The target is a DUF4829 domain-containing protein from an unclassified Clostridium.

Target sequence: MKKLISILISIFLLGNVIYYKHNINMCKDMNYAVNRFFTEGIFNKYKLYKIDSKNVYFSNGEISFLKISGISYNSPYREVTYRVLVKKDSKGIWKIERVYEDNAFEK

Starting minibinder: QDEVAELLEELFENYPDEAMDRVMTAAAKVAKGPDGDGPSDSERTKKLLRILREVIEELEKKKQ

The predicted pose of the binder on its target:
């Protein structure tokens, strides 16, 4: 019984490692990383129903500045625009470094 | 480049109310033209660094 439980735990841990590596490798694509950040997560305060527009202001292959727009999952549930700084780490994985909301009422 | 990241960190930590606006303005100044021709990524990064340093200097003068 203890040996069977140990085998099952090992399979579970291996499965989680494989899943984790796959998701990280997909973030080598900046668009995937940005799309995931703004559309996934239970406790994501920046979550959008979908990305309506994505405008790249600067990119040199290591760092990028973007504006992202879409309808927010959070109150007041309307179009928002975020100004986003993304940076590629030493492994080539894109990560969102900073997110600032434009004031949608000013537009 | 780590140097850009350091300037950005300084700018956002010290001047949070103005940092993103200044960064986006600087990014627009070094953006490629409509035809996709323009300075290399390295030259654009150097120009961005110069602009960000000037922004930090300007903001520090206002604090005085």
């Amino acid at each position: 019984m203890k040996k069977l439980i140990s085998i099952l735990i090992s399979i579970f841990l291996l499965g989680n490692v494989i899943y984790y590596k796959h998701n990280i490798n997909m973030c080598k694509d900046m668009n995937y990383a940005v799309n995931r950040f703004f559309t996934e997560g239970i406790f994501n305060k920046y979550k959008l129903y979908k990305i309506d527009s994505k405008n790249v202001y600067f990119s040199n292959g290591e760092i990028s500045f973007l504006k992202i727009s879409g309808i927010s999952y959070n109150s007041p549930y309307r179009e928002v625009t975020y100004r986003v700084l993304v940076k590629k780490d030493s492994k080539g994985i894109w990560k969102i470094e900073r997110v600032y909301e434009d004031n949608a009422f000013e537009k | 480049q780590d140097e850009v990241a350091e300037l950005l960190e300084e700018l956002f930590e010290n001047y949070p109310d103005e940092a993103m606006d200044r960064v986006m303005t600087a990014a627009a100044k070094v953006a490629k033209g409509p035809d996709g021709d323009g300075p290399s990524d390295s030259e654009r990064t150097k120009k961005l660094l110069r602009i960000l340093r000037e922004v930090i200097e300007e903001l520090e003068k206002k604090k005085q």

Every structure and outcome here comes from prediction, with no affinities measured.

## Candidate 1

V4A, L8I and F12L reshaped hydrophobic side chains in the binder's first helix. The old residues had no assignable partners, because the starting design could not be placed reliably on the target.

The trio was expected to weaken binding. Its position was also uncertain, so no contact explained the drop.

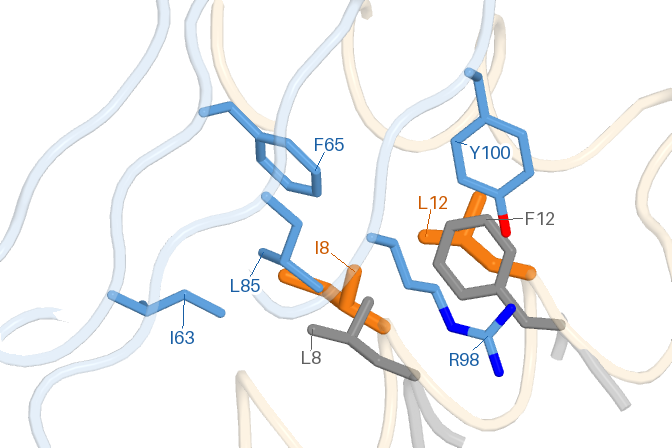
L8I and F12L near the target's Ile63, Phe65, Leu85, Arg98 and Tyr100, with old side chains gray, new ones orange and target residues blue. Here and below, any dashes link polar atoms that lie close in one sampled model; the text goes by what most predictions agree on, which may be fewer bonds.

## Candidate 2

D21V and D41N removed negative charges from the binder's second and third helices, where neither aspartate had a known partner.

With both introduced, the design became a weaker predicted binder, still without a settled position. The starting design stayed the running best.

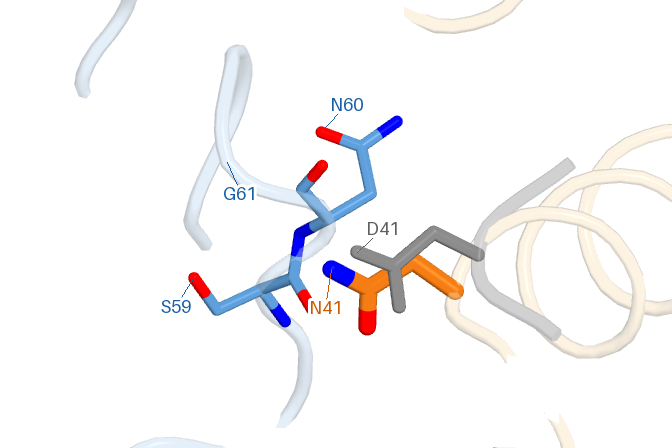
D41N beside the target's Ser59, Asn60 and Gly61.

## Candidate 3

Q1Y put an aromatic ring at the binder's N-terminus, and M24R put a positive charge in its second helix. Neither original residue had dependable contacts.

The pair was expected to weaken the complex. Trading greasy methionine for arginine can be costly at a buried site, but the uncertain model could not confirm that here.

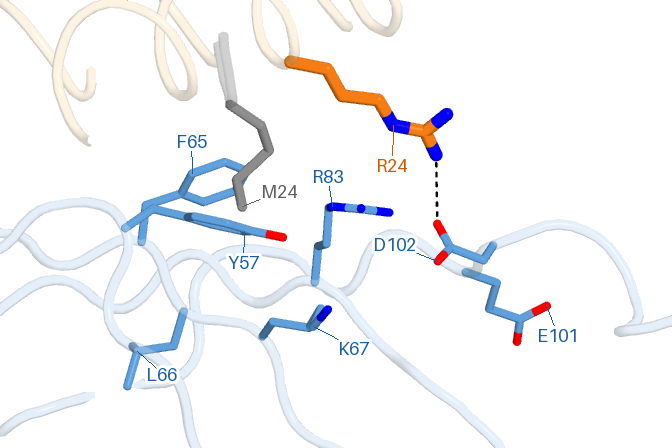
M24R with the target's Tyr57, Phe65, Arg83 and nearby residues.

## Candidate 4

D2E lengthened an acidic side chain, F12I replaced a ring with a branched chain, and D41A removed a charge. All three binder positions lacked established partners.

The predicted verdict was an impaired binder. No trustworthy interface emerged to show why.

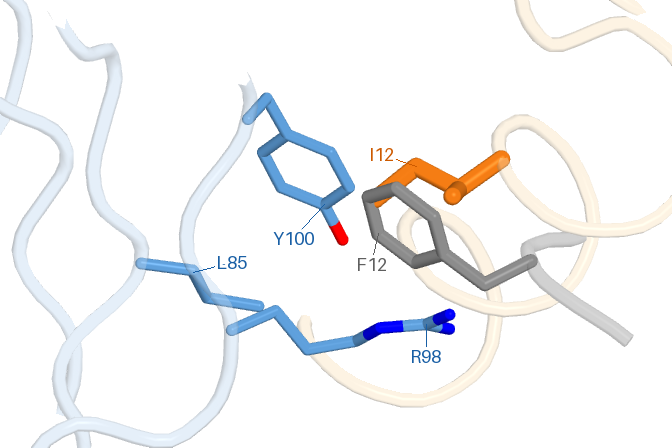
F12I near the target's Leu85, Arg98 and Tyr100.

## Candidate 5

F12V and A27G shrank the binder's Phe12 and Ala27, neither of which had defined contacts.

These mutations were expected to reduce binding. Glycine tends to destabilize helices and may have loosened the second one, though the placement remained too doubtful to say.

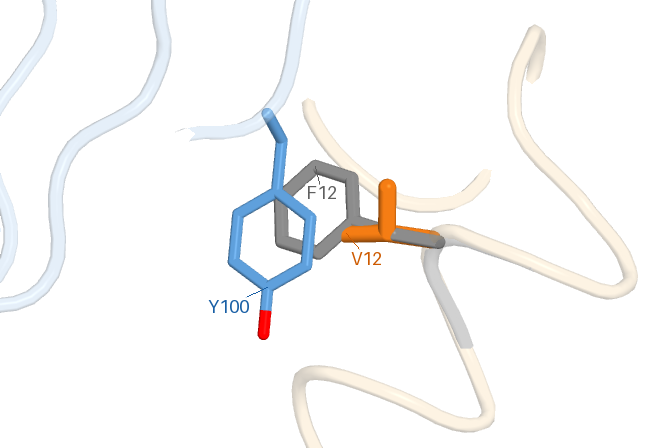
F12V near the target's Tyr100, with the old binder laid onto the new pose.

## Candidate 6

F12W enlarged the binder's ring at position 12, while P16A removed the proline between its first two helices. The old residues' partners were unknown.

The design became a weaker binder in the prediction and again found no clear resting place. Larger and smaller residues at position 12 had now both fared poorly, but always alongside other mutations.

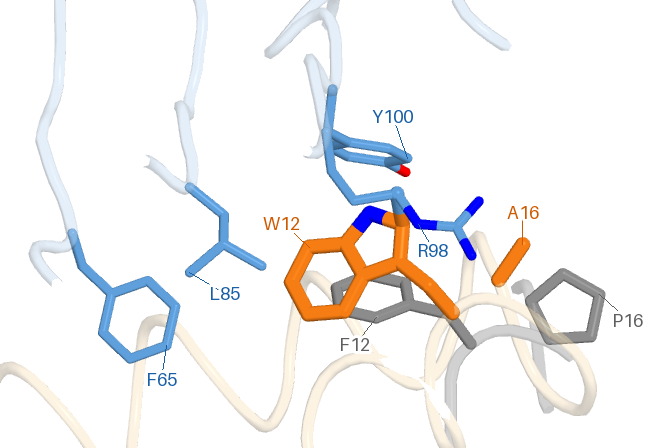
F12W and P16A with the target's Phe65, Leu85, Arg98 and Tyr100.

## Candidate 7

Q1S, E9D and A28G shortened the binder's Gln1, Glu9 and Ala28, none of which had a reliable contact.

They were expected to leave the complex about as strong as before. Its geometry was still unresolved, and the starting design was kept.

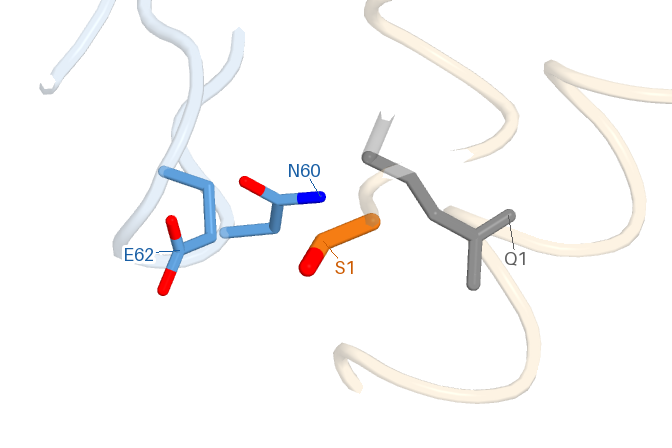
Q1S near the target's Asn60 and Glu62.

## Candidate 8

F12I returned, this time with V23R in the binder's second helix. Neither Phe12 nor Val23 could be assigned a target neighbor.

The prediction pointed to an impaired binder. Arginine may have disturbed a hydrophobic face of the helix, but there were no credible contacts to check this against.

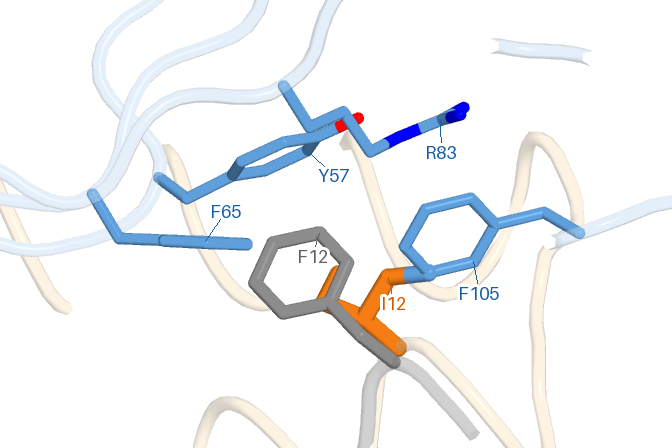
F12I and the target's Tyr57, Phe65, Arg83 and Phe105, with the old binder laid onto the new pose.

## Candidate 9

D21E and V30I each added a carbon while preserving the side chain's character. The binder's Asp21 and Val30 had no identified partners.

The pair was expected to weaken binding. The variant's position stayed ambiguous, leaving the decline unexplained.

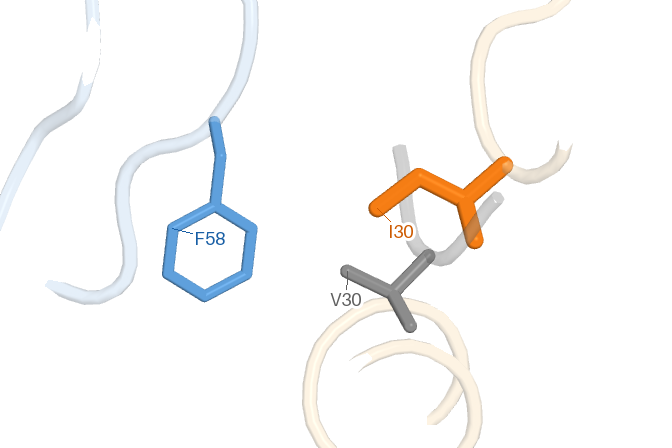
V30I near the target's Phe58.

## Candidate 10

E9D, F12L and D21V brought together mutations previously tried in separate candidates. The binder's Glu9, Phe12 and Asp21 still had no defined contacts.

Once they were introduced, the design became a far tighter predicted binder and the new running best, with a well-defined place on the target. Its Asp9 formed a salt bridge with the target's Lys87. Leu12 rested against the target's Leu85 and Arg98, making a backbone hydrogen bond to the latter, and Val21 met the target's Ala104 and Phe105.

Valine plausibly suited that nonpolar patch better than a charged aspartate, and leucine could nestle against the hydrocarbon parts of its neighbors. Yet none of these mutations had delivered a gain in its earlier company, so the credit belongs to the combination.

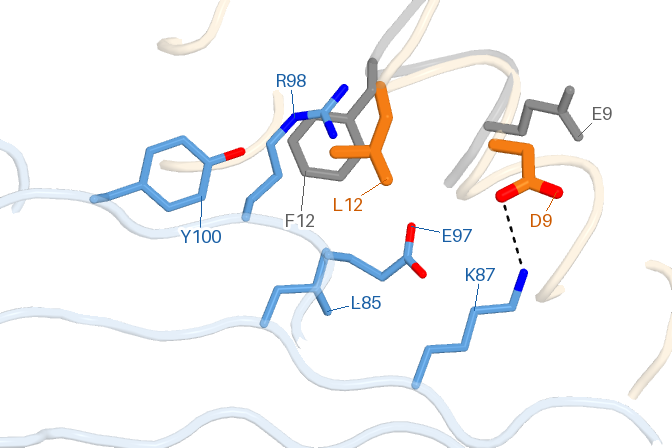
F12L and E9D with the target's Leu85, Lys87, Glu97, Arg98 and Tyr100, the old binder laid onto the new pose.

## Candidate 11

Q1S and A5D were made on this new background. The binder's Gln1 had only grazed the target's Glu62, and Ala5 had just reached the target's Lys87.

The pair was expected to strengthen the complex, and both were carried forward. Ser1 remained marginal, but Asp5 formed a salt bridge with the target's Lys87 as Asp9 lost its own. Elsewhere, the binder's Asp17 gained contact with the target's Phe105 and its Thr25 hydrogen-bonded to the target's Arg83, while its Leu8 eased away from the target's Ile63 and Leu85.

Position 5 may offer a better approach to the lysine, although the second mutation and the wider shifts prevent a firm attribution.

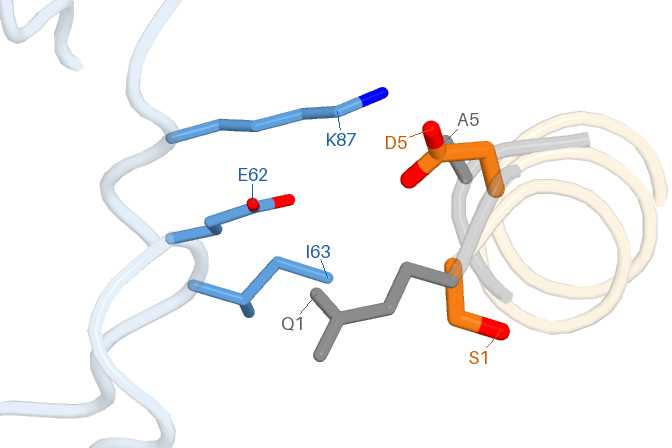
A5D and Q1S with the target's Glu62, Ile63 and Lys87.

## Candidate 12

A31M and R44E changed binder residues that both leaned on the target's Phe58. Arg44 also hydrogen-bonded to the backbone of the target's Ser59.

The predicted verdict was a severely impaired binder, which no longer docked convincingly. Glutamate cannot donate a side-chain hydrogen bond as arginine does, and methionine may have crowded the ring. Either could account for the loss.

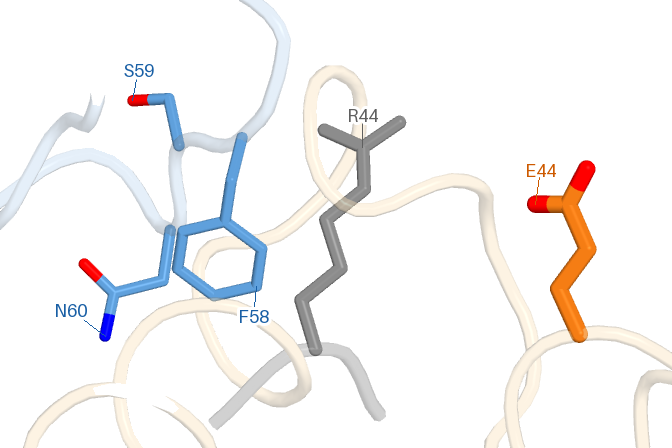
R44E with the target's Phe58, Ser59 and Asn60, the variant laid onto the earlier design's pose.

## Candidate 13

D17A, E18K and D41N replaced three acidic binder residues. Asp17 had touched the target's Tyr100 and Phe105, Glu18 its Phe105, and Asp41 its Asn60.

The mutations were expected to leave binding roughly as it was, and were not kept. Ala17 still reached the target's Tyr100, Lys18 had no lasting partner, and Asn41 stayed against the target's Asn60. The lost contacts with Phe105 were probably dispensable, unless a gain elsewhere masked their cost.

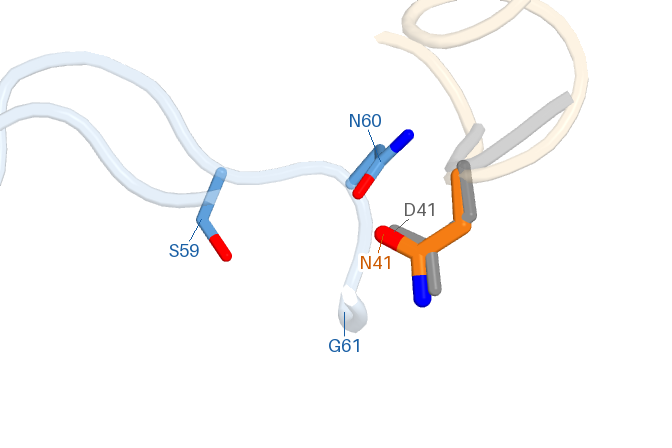
D41N alongside the target's Ser59, Asn60 and Gly61.

## Candidate 14

S1T, A28V and D41K each enlarged a binder side chain. Ser1 had brushed the target's Glu62, Ala28 had sat against its Tyr57, and Asp41 against its Asn60.

With these in place, the design became a much weaker predicted binder and lost its defined position. Branched valine may not have fitted where alanine met the tyrosine, or long, positive lysine may have suited the target's Asn60 loop poorly.

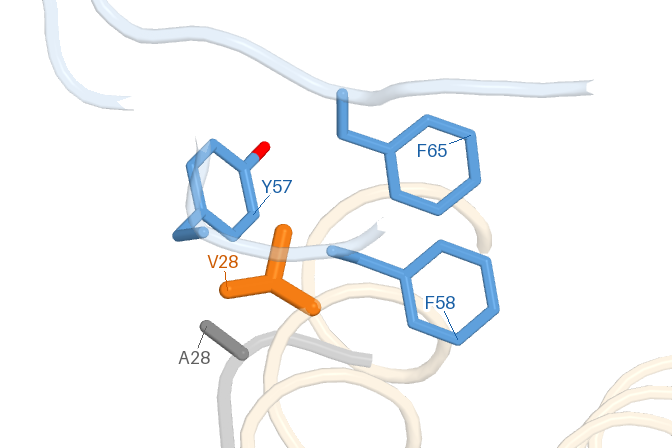
A28V with the target's Tyr57, Phe58 and Phe65, the variant laid onto the earlier design's pose.

## Candidate 15

K32I and P34E altered the loop after the binder's second helix, and E57A altered its third helix. None of the old residues touched the target consistently.

The set was expected to weaken the complex sharply, and the docking became unreliable. Direct contacts do not explain this. The loop may help position the helices, in which case losing its proline could matter from a distance.

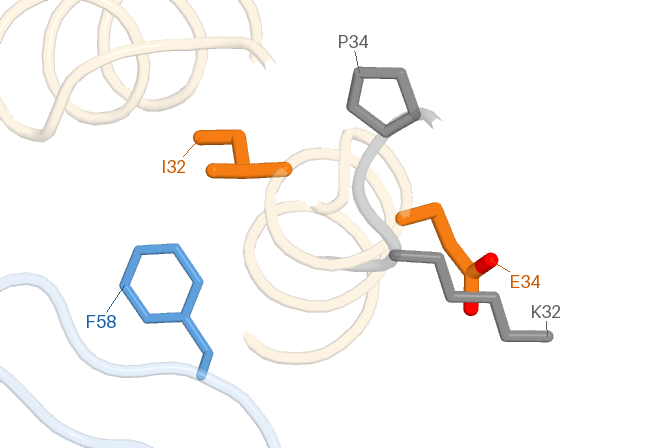
P34E and K32I with the target's Phe58, the variant laid onto the earlier design's pose.

## Candidate 16

L8Y and D17I added bulk to the binder. Leu8 had lightly touched the target's Ile63, Leu85 and Lys87, while Asp17 lay against its Tyr100 and Phe105.

The prediction was a heavily impaired binder with no dependable placement. Tyrosine may have been too large for the space at position 8. Alanine had been tolerated at 17 in candidate 13, so any trouble there more likely came from isoleucine's shape than from the missing charge.

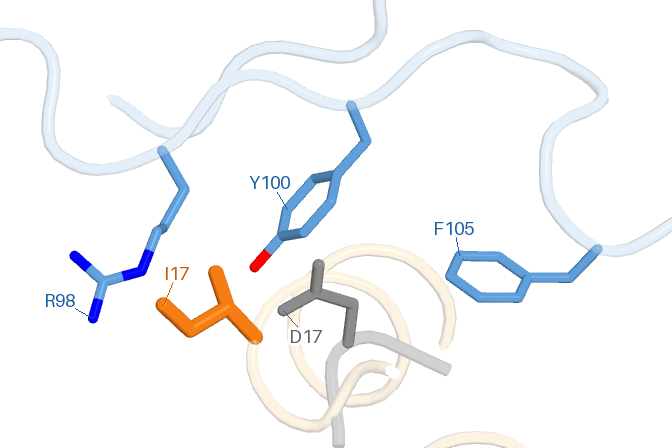
D17I with the target's Arg98, Tyr100 and Phe105, the variant laid onto the earlier design's pose.

## Candidate 17

D41N was paired with I56R, both in the binder's third helix. Asp41 had rested on the target's Asn60, whereas Ile56 had no regular target contact.

The pair was expected to improve binding and became the running best. Asn41 kept its neighbor and added a hydrogen bond to that residue's backbone, while Arg56 stayed off the interface. The binder's Leu12 regained its backbone hydrogen bond to the target's Arg98, and Val21 and Met24 picked up the target's Ala104 and Phe105, respectively. Contacts faded between the binder's Asp17, Met20 and Val21 and the target's Phe105, Leu85 and Tyr100, in that order.

Asparagine can donate a hydrogen bond where aspartate cannot, which may have helped. However, D41N had brought no gain in candidates 2 and 13, so an indirect contribution from I56R remains possible.

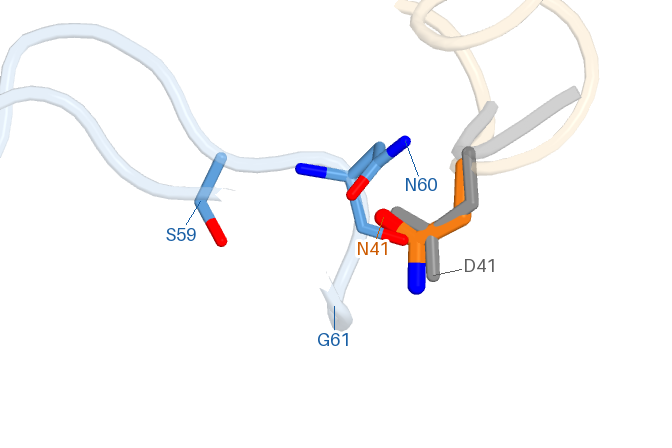
D41N against the target's Ser59, Asn60 and Gly61.

## The best design

Candidate 17 was the best overall, carrying Q1S, A5D, E9D, F12L, D21V, D41N and I56R. It had a confidently modelled interface and was predicted to bind far better than the start.

Final sequence: SDEVDELLDELLENYPDEAMVRVMTAAAKVAKGPDGDGPSNSERTKKLLRILREVREELEKKKQ

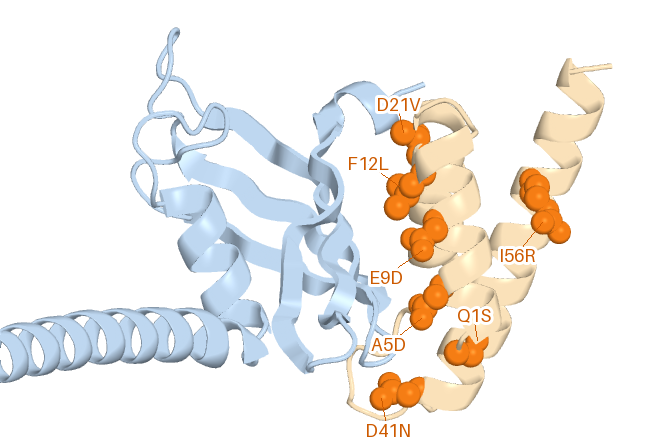
The whole final complex, with the target pale blue, the binder pale orange and side chains that differ from the start as orange spheres.

## What this target wants

The predictions favor a largely hydrophobic binder face laid across the target's strands. At its center, the binder's Met24 reached the target's Phe65, Arg83, Val84, Tyr100 and Phe105. Around it, binder residues Met20, Val23 and Leu48 covered the target's Tyr100, Phe65 and the Phe58, Ile63 and Phe65 cluster, respectively. Small alanines at binder positions 27, 28 and 31 lay close to the target's aromatic Tyr57, Phe58 and Phe65. Leucine at binder position 12 suited the target's Leu85 and Arg98, and valine at 21 suited its Ala104 and Phe105.

At the edges, the predictions favor an aspartate at binder position 5 facing the target's Lys87, with Leu8 alongside. They also favor hydrogen-bonding side chains, the binder's Asn41, Arg44 and Thr45, beside the target's Ser59 and Asn60.

They argue against extra bulk at binder positions 8, 17, 28 and 31, charge reversal at 41 or 44, arginine at 23 or 24, and remodelling the loop at 32 and 34. Each of these was tried together with other mutations, so the individual warnings remain inferences.